The target was an SH3 domain-containing protein with this sequence: MSTNFELRRQTDDLVYSFARADRPDGLLGFKRADRDLWIVFKGRLGWVAWDDENQVVAGRPWNVLPEDQPADCPPQGDWVSKKGNRSYVYELVHVNPSDP

Starting antibody Fv (VH and VL, each numbered sequentially): VH: EVQLVESGPGLVQPSQSLSITCTVSGFSLDDFSIHWVRQSPGKGLEWLGVIYDDDETSYNAAFISRLSITKDNSKSQVFFKMNSLQPNDTAVYYCDRRSGLYSGIVYWGQGTLVTVSA VL: DVLMTQSPLSLPVSLGDQASISCRSSQTLTYRKGNTYLEWYLQKPGQSPKLLIYKVSERAYGVPDRFSGSGSGTDFTLKISRVEAEDLGVYYCFQSSYAQKTFGGGTKLEIK

Co-folded model of the target and the binder:
Amino acid sequence: MSTNFELRRQTDDLVYSFARADRPDGLLGFKRADRDLWIVFKGRLGWVAWDDENQVVAGRPWNVLPEDQPADCPPQGDWVSKKGNRSYVYELVHVNPSDP
Amino acid sequence: EVQLVESGPGLVQPSQSLSITCTVSGFSLDDFSIHWVRQSPGKGLEWLGVIYDDDETSYNAAFISRLSITKDNSKSQVFFKMNSLQPNDTAVYYCDRRSGLYSGIVYWGQGTLVTVSA
Amino acid sequence: DVLMTQSPLSLPVSLGDQASISCRSSQTLTYRKGNTYLEWYLQKPGQSPKLLIYKVSERAYGVPDRFSGSGSGTDFTLKISRVEAEDLGVYYCFQSSYAQKTFGGGTKLEIK
């Protein structure tokens, strides 16, 4: 399976992989390999990590305004999320399968 | 002092499930990830999976259909369950503790031998 | 999966020799940002693996300075400047930079 993006958690070696997948709504989306969690462009919010099961934003780019984000790919760099009382920081990286 | 101890059944019949408990002391499972590794004569060390401080899991793709890792923080225990064992699953099974950005420190259990009879 | 290939599979030495063990990954472990999670372990007979080197070149606590790690991209090396009897055993490299974490196949360091 071809991975387009990774979220690499900054506090440990956890890595999530995302790949382009069809969304029922026809929007550009990248799905997490192991869960129904997506990277999608959500209108005024810009690119977000979206939990389809719970219908909530699970994460967002750090300090990149929606108007400064690329329209066809999520911004690389720091992404932040909150899980319970804890905050997690990830690095979103565009993965190039042929890159040495 | 940090300790990890694996406790498993020793002998398993083919097609049965394996359950191993990793009991930890000297730290909280809320703060550290626990990895599972096995060692068989034919394959050396083989990474099987991990449970992180926030209960997220990741599995070796070859095992994902039959492997489940869970934990109970109040008991300081991590549970490893693998279904449909075959003779080539005979190995010593280890749990080990890692700490993300501080991964220069790794503590291993002593391992538990699991034999799958022919 | 990221395949980790070690060479040689067996390395016979005399005590006091320099030893060099290679680990090659099928994909780059070097990224623009973040760490390269490449580790080296020694396993002596009857014992659990013990961490020697982490992040390519950092010695774990208590590891003698005769051990050194180096490399980048896909090629990594563990060197032992003067082999002692306590260094004999099987050496493994391990990468955790990807979601699928992988060990190398091992290199047995043994007396000639």
């Amino acid at each position: 399976m071809s991975t387009n993006f990774e979220l690499r958690r900054q506090t440990d070696d956890l890595v999530y992989s995302f790949a382009r997948a069809d969304r029922p709504d026809g929007l550009l989306g990248f799905k997490r390999a192991d869960r129904d969690l997506w990277i999608v462009f959500k209108g005024r919010l810009g690119w977000v990590a979206w939990d389809d099961e719970n219908q909530v934003v699970a994460g967002r780019p750090w300090n990149v305004l929606p108007e400064d984000q690329p329209a066809d790919c999520p911004p690389q760099g720091d992404w932040v999320s909150k899980k319970g009382n804890r905050s997690y920081v990830y690095e979103l990286v565009h993965v190039n399968p042929s890159d040495p | 002092e940090v300790q990890l101890v694996e406790s498993g059944p020793g002998l398993v019949q083919p097609s049965q499930s394996l359950s191993i408990t990793c009991t930890v002391s000297g730290f909280s499972l809320d703060d550290f990830s626990i990895h599972w590794v096995r060692q068989s004569p034919g394959k050396g060390l083989e990474w099987l999976g991990v449970i992180y401080d926030d209960d997220e899991t990741s599995y070796n793709a070859a095992f994902i259909s039959r492997l489940s890792i869970t934990k109970d923080n109040s008991k300081s225990q991590v549970f490893f369950k693998m279904n449909s064992l075959q003779p080539n699953d005979t190995a010593v099974y280890y749990c080990d503790r890692r700490s993300g950005l501080y991964s220069g420190i790794v503590y291993w259990g002593q391992g538990t031998l699991v034999t799958v009879s022919a | 999966d990221v395949l980790m290939t070690q060479s040689p599979l067996s390395l016979p030495v005399s005590l006091g020799d320099q030893a060099s063990i290679s680990c090659r990954s099928s994909q780059t472990l070097t990224y623009r940002k973040g760490n390269t999670y490449l580790e080296w372990y020694l396993q002596k007979p009857g014992q659990s693996p013990k961490l020697l080197i982490y992040k390519v070149s950092e010695r774990a606590y208590g590891v003698p300075d005769r051990f050194s790690g180096s490399g980048s991209g896909t090629d990594f090396t563990l060197k032992i400047s003067r082999v002692e009897a306590e260094d004999l055993g099987v050496y493994y490299c391990f990468q955790s930079s990807y979601a699928q974490k992988t060990f190398g196949g091992g290199t047995k360091l043994e007396i000639k």

Binding was never measured, and every structure and outcome described here came from computational prediction.

VH p.Asp53His + VL p.Tyr98Gln was a far better predicted binder than the starting design and became the current lead. In CDR-H2, VH Asp53 had formed salt bridges with the target's Arg9 and Arg86 but sat close to its Asp12 (residues without a chain label are the target's). Histidine hydrogen-bonded to Arg86 and Tyr88 and lay against the tyrosine ring, so relief of charge repulsion and added packing may have outweighed the lost salt bridges. VL Gln98, in CDR-L3, made only glancing contacts, like the tyrosine before it, while the neighboring VL Ser97 gained a backbone hydrogen bond to Arg8. Neither change was tested alone.

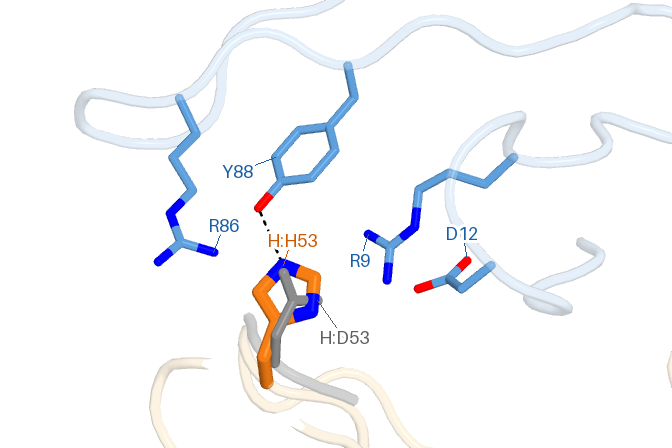
VH p.Asp53His, with the old side chain in gray, the new one in orange and the target's Arg9, Asp12, Arg86 and Tyr88 in blue. In every panel, a dashed line is a polar contact in that particular model; the text goes by what most predictions agree on, which may be fewer bonds.

VH p.Asp30Ser + VH p.Tyr52Arg was predicted to be damaging relative to the current lead. VH Tyr52, in CDR-H2, had rested against the Asp12–Leu14 loop and hydrogen-bonded to Asp13. Arginine formed salt bridges with both aspartates but came near Arg9, a possible source of repulsion. In CDR-H1, VH Ser30 lost the backbone hydrogen bond to Arg86.

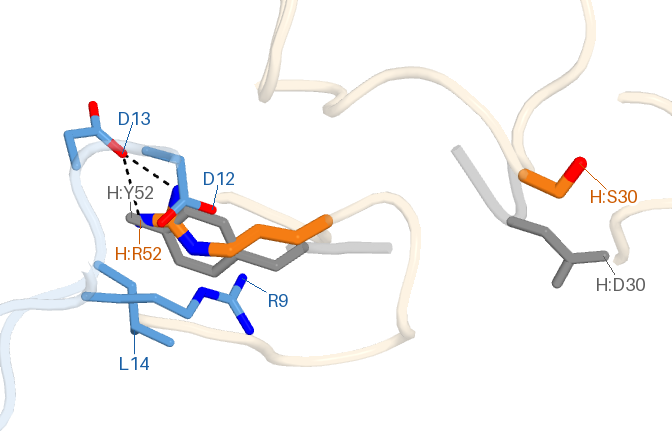
VH p.Tyr52Arg and VH p.Asp30Ser, shown with target Arg9, Asp12, Asp13 and Leu14.

VH p.Asp54Ser + VL p.Tyr31Phe gave a poorer predicted binder. VH Asp54, in CDR-H2, had paired with Arg9 and Lys83, whereas serine only hydrogen-bonded to Arg9. VL Phe31, in CDR-L1, leaned on Arg8 as tyrosine had, making the lost negative charge the likelier cause.

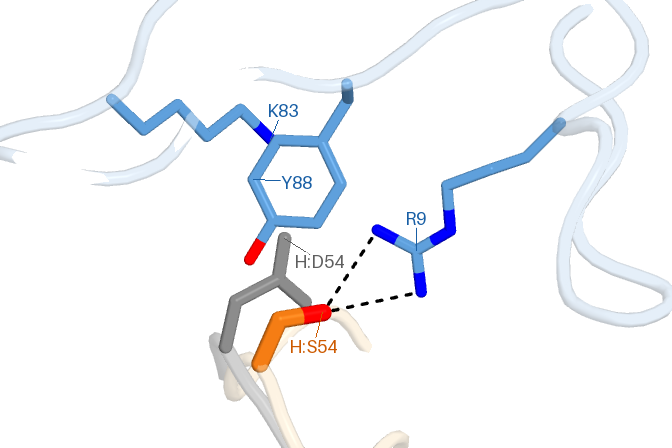
VH p.Asp54Ser beside target Arg9, Lys83 and Tyr88.

VH p.Tyr52Ser + VL p.Tyr31Phe was predicted to be severely damaging. The model could not place this mutant reliably on the target. Since VL Phe31 had allowed docking in the previous mutant, suspicion fell on VH Ser52, probably too small to cover the Asp12–Leu14 loop.

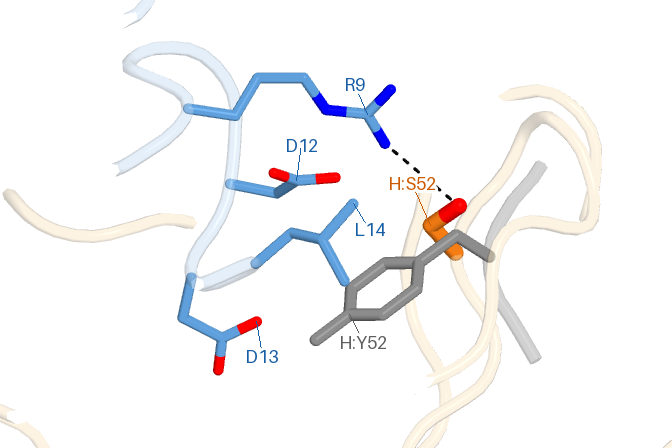
VH p.Tyr52Ser with target Arg9, Asp12, Asp13 and Leu14.

VH p.Tyr52Gln + VH p.Thr57Lys was a much poorer predicted binder, with no dependable binding mode. Glutamine can donate hydrogen bonds but lacks tyrosine's reach and flat ring. VH Thr57, also in CDR-H2, had only grazed Asp34, and the effect of lysine there could not be separated.

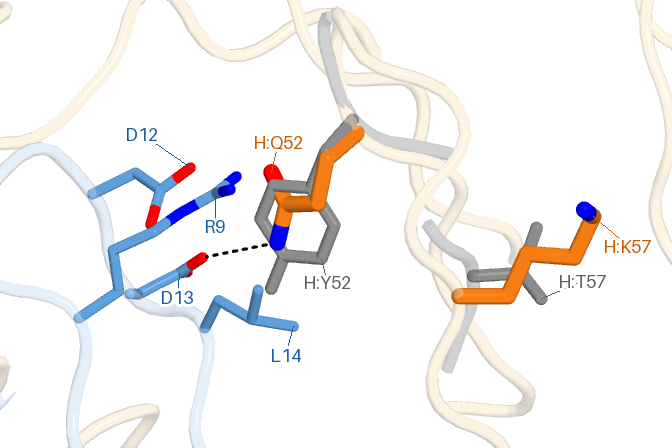
VH p.Tyr52Gln and VH p.Thr57Lys, shown with target Arg9, Asp12, Asp13 and Leu14.

The mutant VH p.Tyr52Arg + VL p.Ala99Trp was a poorer predicted binder than the current lead. VH Arg52 again paired with Asp12 and Asp13 while approaching Arg9. In CDR-L3, VL Ala99 had touched only Val15, and tryptophan also reached Ser17, Ala33 and Asp34. The broader contact did not rescue the mutant, and the arginine shared with the earlier setback was the plausible liability.

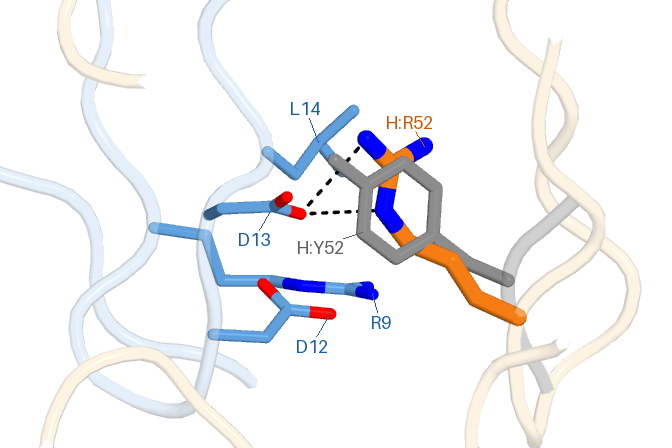
VH p.Tyr52Arg among target Arg9, Asp12, Asp13 and Leu14.

VH p.Thr57Asp + VL p.Tyr37Asn was predicted to be tolerated, leaving the current lead in place. VH Asp57 made no lasting contact. VL Tyr37, in CDR-L1, had lain against Asp12 and Asp13, while asparagine merely brushed Asp13. VL Ser96 lost its hydrogen bond to Asp13, and VL Lys101 settled against that residue, perhaps compensating.

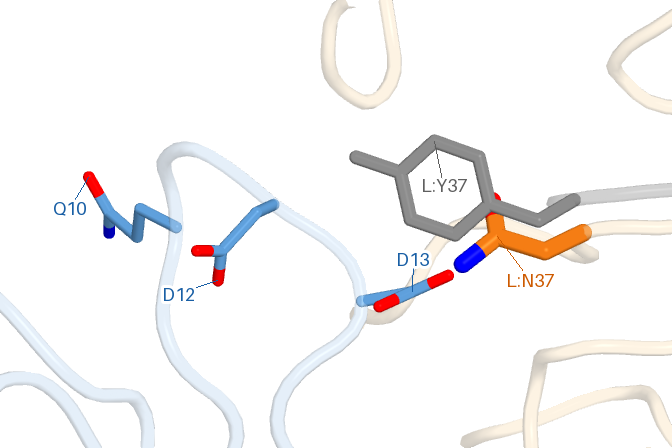
VL p.Tyr37Asn near target Gln10, Asp12 and Asp13.

For VH p.Asp30Arg + VH p.Tyr52Ile, the prediction was severe damage, and the complex was too uncertain to interpret. Isoleucine could not have kept the side-chain hydrogen bond to Asp13, and VH Arg30 may have put a positive charge near Arg86.

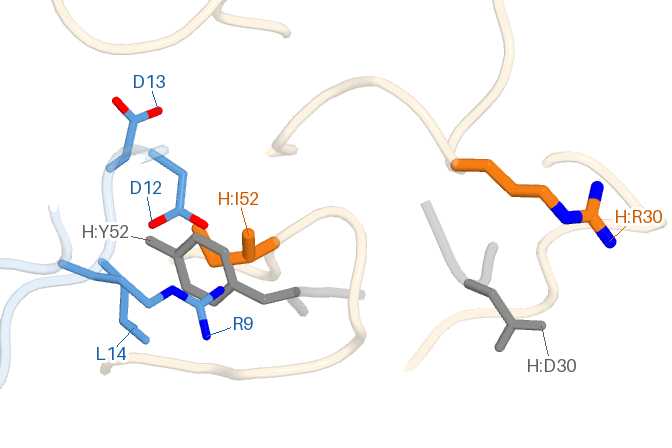
VH p.Tyr52Ile and VH p.Asp30Arg, shown with target Arg9, Asp12, Asp13 and Leu14.

VH p.Tyr52Phe + VL p.Tyr31Phe was a far poorer predicted binder and had no reliable placement. Both changes kept the ring and removed only the hydroxyl. Because VL Phe31 had docked before, this suggested that the hydrogen bond from VH Tyr52 to Asp13 mattered alongside the ring.

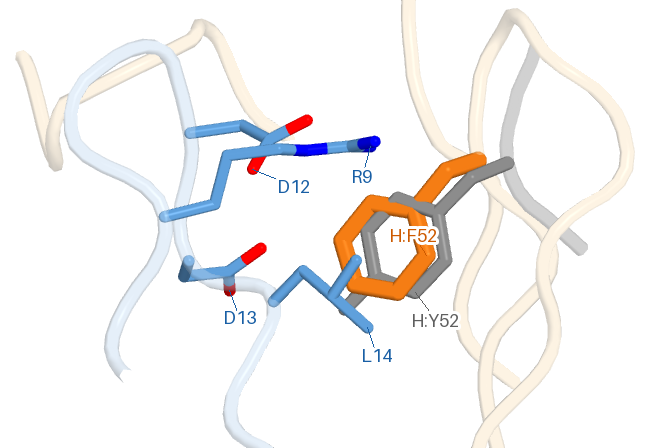
VH p.Tyr52Phe against target Arg9, Asp12, Asp13 and Leu14.

VH p.Glu56Asn + VL p.Ala99Phe was predicted to be highly damaging, with the docking left unresolved. VH Glu56, in CDR-H2, had contacted Leu14, hydrogen-bonded to Tyr16 and formed salt bridges with Arg32 and Lys83. The shorter, neutral asparagine was the likelier problem, since an even larger ring had fitted at VL position 99.

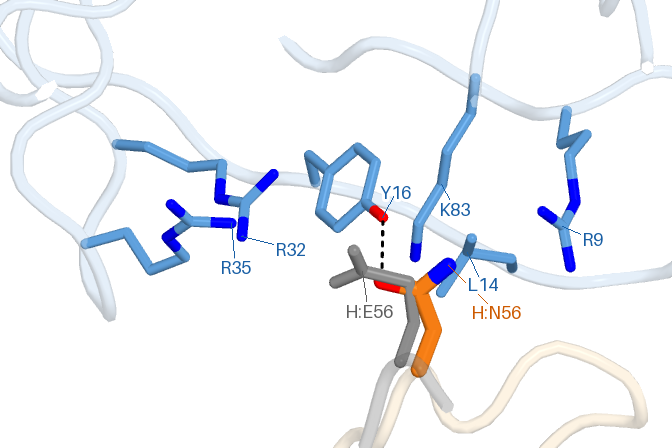
VH p.Glu56Asn with target Arg9, Leu14, Tyr16, Arg32, Arg35 and Lys83.

With VH p.Asp54Lys + VL p.Lys33Asn, the Fv became a much poorer predicted binder that could not be positioned with confidence. VH Lys54 reversed the charge facing Arg9 and Lys83, presumably turning attraction into repulsion. The CDR-L1 change also removed the charge with which VL Lys33 had paired with Asp78, so either could have contributed.

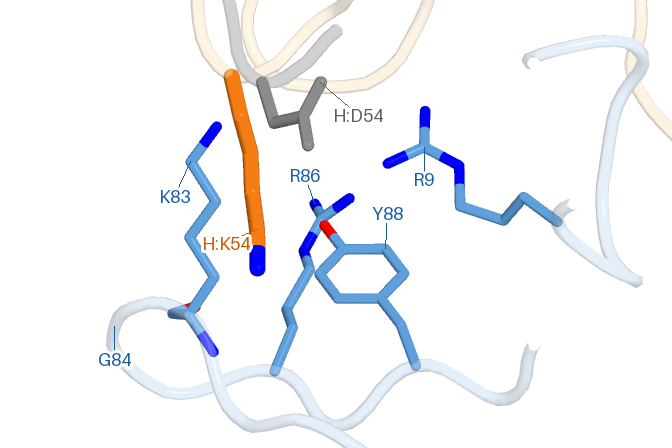
VH p.Asp54Lys overlaid on the earlier design's pose, with target Arg9, Lys83, Gly84, Arg86 and Tyr88.

VH p.Tyr52Glu + VL p.Ser97His was predicted to be strongly damaging and yielded no trustworthy complex. Glutamate would have faced Asp12 and Asp13, which probably repelled it. VL Ser97 had bonded to Arg8 through the backbone, leaving the effect of histidine unclear.

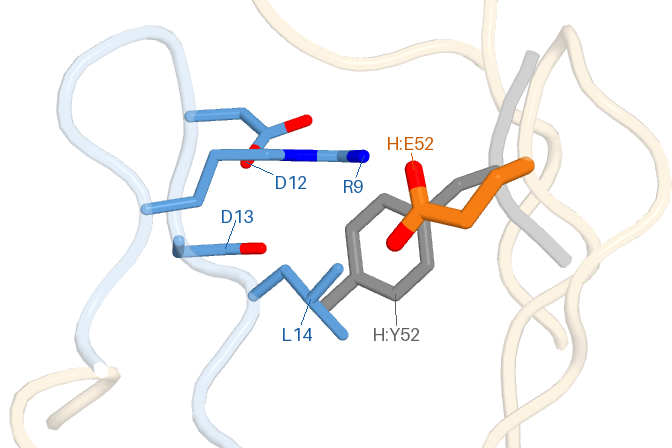
VH p.Tyr52Glu overlaid on the earlier design's pose, with target Arg9, Asp12, Asp13 and Leu14.

VL p.Gly34Thr + VL p.Ala99Arg was predicted to be advantageous and became the current lead. VL Gly34, in CDR-L1, had made no stable contact, whereas threonine hydrogen-bonded to Arg8 and Glu91. VL Arg99 kept alanine's contact with Val15, hydrogen-bonded to that residue's backbone and formed a salt bridge with Asp34. Both changes supplied polar partners that the small side chains could not, and either may have driven the gain.

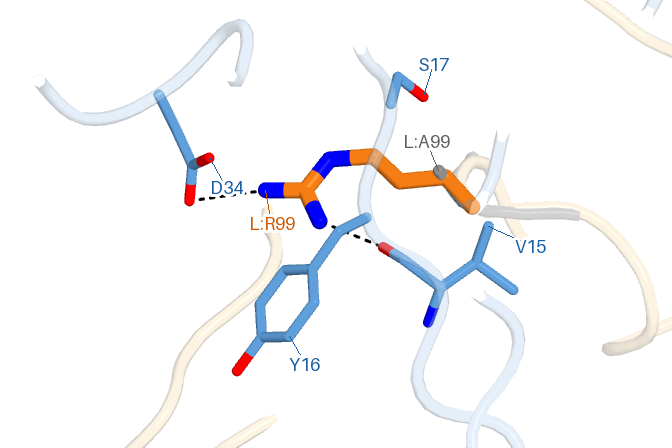
VL p.Ala99Arg alongside target Val15, Tyr16, Ser17 and Asp34.

VH p.Leu101Ile + VL p.Tyr31Ile was a better predicted binder and took over as the current lead. In CDR-H3, VH Leu101 had touched Thr11 and Asp12; isoleucine stayed against Thr11 and gained a main-chain hydrogen bond with it. VL Ile31 kept the Arg8 contact and added a hydrophobic one with Val93. CDR-L1 also rearranged its contacts: VL Arg32 paired with Glu91 and met Gln76 and Val93, while VL Lys33 and VL Thr34 lost their hydrogen bonds to Glu91. The branched side chains may have let these loops fit more closely.

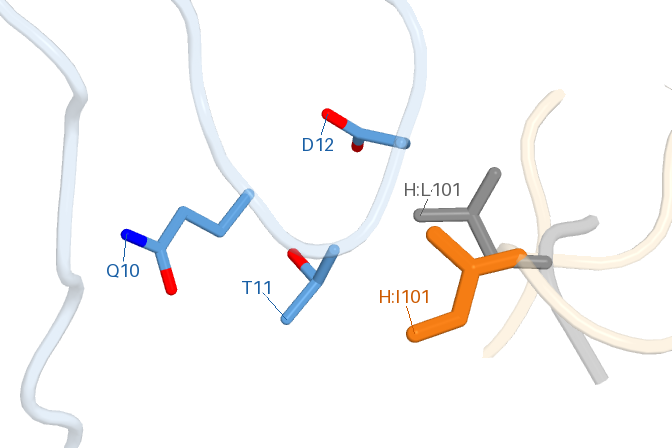
VH p.Leu101Ile next to target Gln10, Thr11 and Asp12.

VH p.Ser99Asn + VL p.Gln98His was predicted to be tolerated but did not displace the current lead. Neither residue at VH position 99, in CDR-H3, engaged the target consistently. VL Gln98 had by then acquired a hydrogen bond to Arg8, and histidine only skimmed Arg8 and Val15, suggesting that the bond was dispensable.

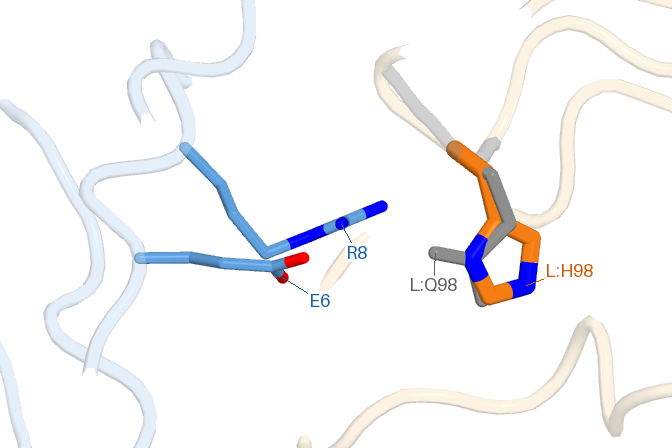
VL p.Gln98His near target Glu6 and Arg8.

VL p.Thr34Ile + VL p.Ser96Lys was a far poorer predicted binder. VL Ile34 rested on Arg8 and Glu91, as threonine had. In CDR-L3, VL Lys96 traded serine's hydrogen bond to Asp13 for a salt bridge, while VL Tyr37 lost its hold on Asp12 and Asp13. Lysine may have crowded this site, but the contacts did not fully explain so large a drop, as shortening VL Tyr37 had been tolerated.

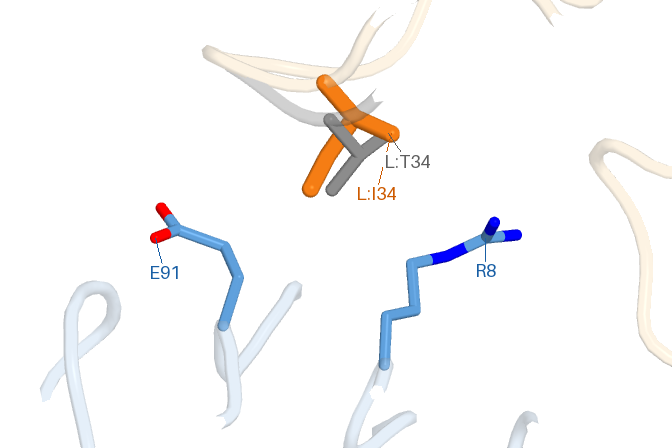
VL p.Thr34Ile with target Arg8 and Glu91.

VH p.Tyr52Asn + VH p.Ile101Val was predicted to be very damaging, and no credible docking emerged. Valine only trimmed the side chain beside Thr11, whereas asparagine gave up the ring and reach of VH Tyr52, which seemed the greater loss.

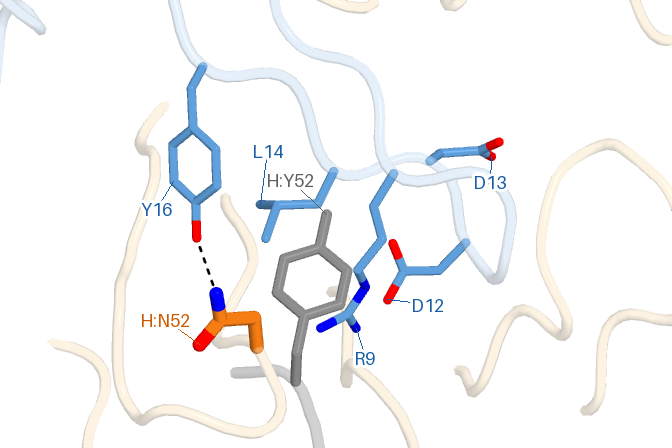
VH p.Tyr52Asn with target Arg9, Asp12, Asp13, Leu14 and Tyr16.

The best design overall carried VH p.Asp53His + VH p.Leu101Ile + VL p.Tyr31Ile + VL p.Gly34Thr + VL p.Tyr98Gln + VL p.Ala99Arg. It was a far better predicted binder than the start, with a confidently modelled interface.

Final sequence: VH: EVQLVESGPGLVQPSQSLSITCTVSGFSLDDFSIHWVRQSPGKGLEWLGVIYHDDETSYNAAFISRLSITKDNSKSQVFFKMNSLQPNDTAVYYCDRRSGIYSGIVYWGQGTLVTVSA VL: DVLMTQSPLSLPVSLGDQASISCRSSQTLTIRKTNTYLEWYLQKPGQSPKLLIYKVSERAYGVPDRFSGSGSGTDFTLKISRVEAEDLGVYYCFQSSQRQKTFGGGTKLEIK

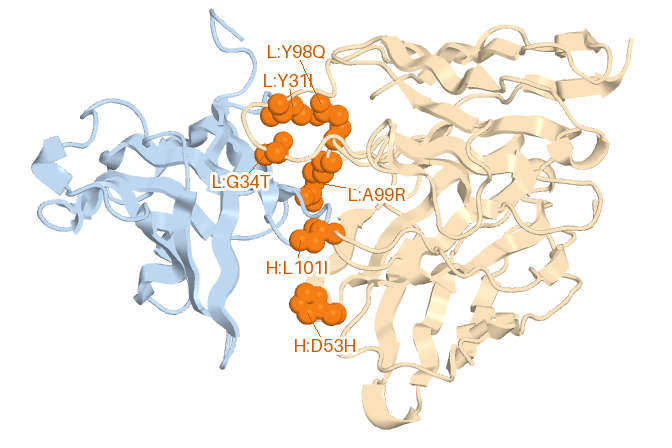
The final complex, with the target in pale blue, the binder in pale orange and the side chains that differ from the start as orange spheres.

Although changes always came in pairs, the predictions consistently favored tyrosine at VH 52, covering Asp12–Leu14 and hydrogen-bonding to Asp13. Every mutant replacing it fared worse, and only those with arginine, also a long hydrogen-bond donor, still docked reliably. The predictions also favored acids at VH 54 and 56, facing Arg9, Arg32 and Lys83, but histidine at VH 53, where Asp12 lay close.

Around this core, the preferred design had isoleucine at VH 101 against Thr11 and at VL 31 against Arg8 and Val93, threonine at VL 34 by Arg8 and Glu91, and arginine at VL 99 reaching Asp34. VH 57, VH 99, VL 37 and VL 98 appeared more permissive. The predictions argued against replacing VH Tyr52, neutralizing or reversing the acids at VH 54 and 56, and probably enlarging VL Ser96. A new salt bridge alone did not ensure a better predicted binder.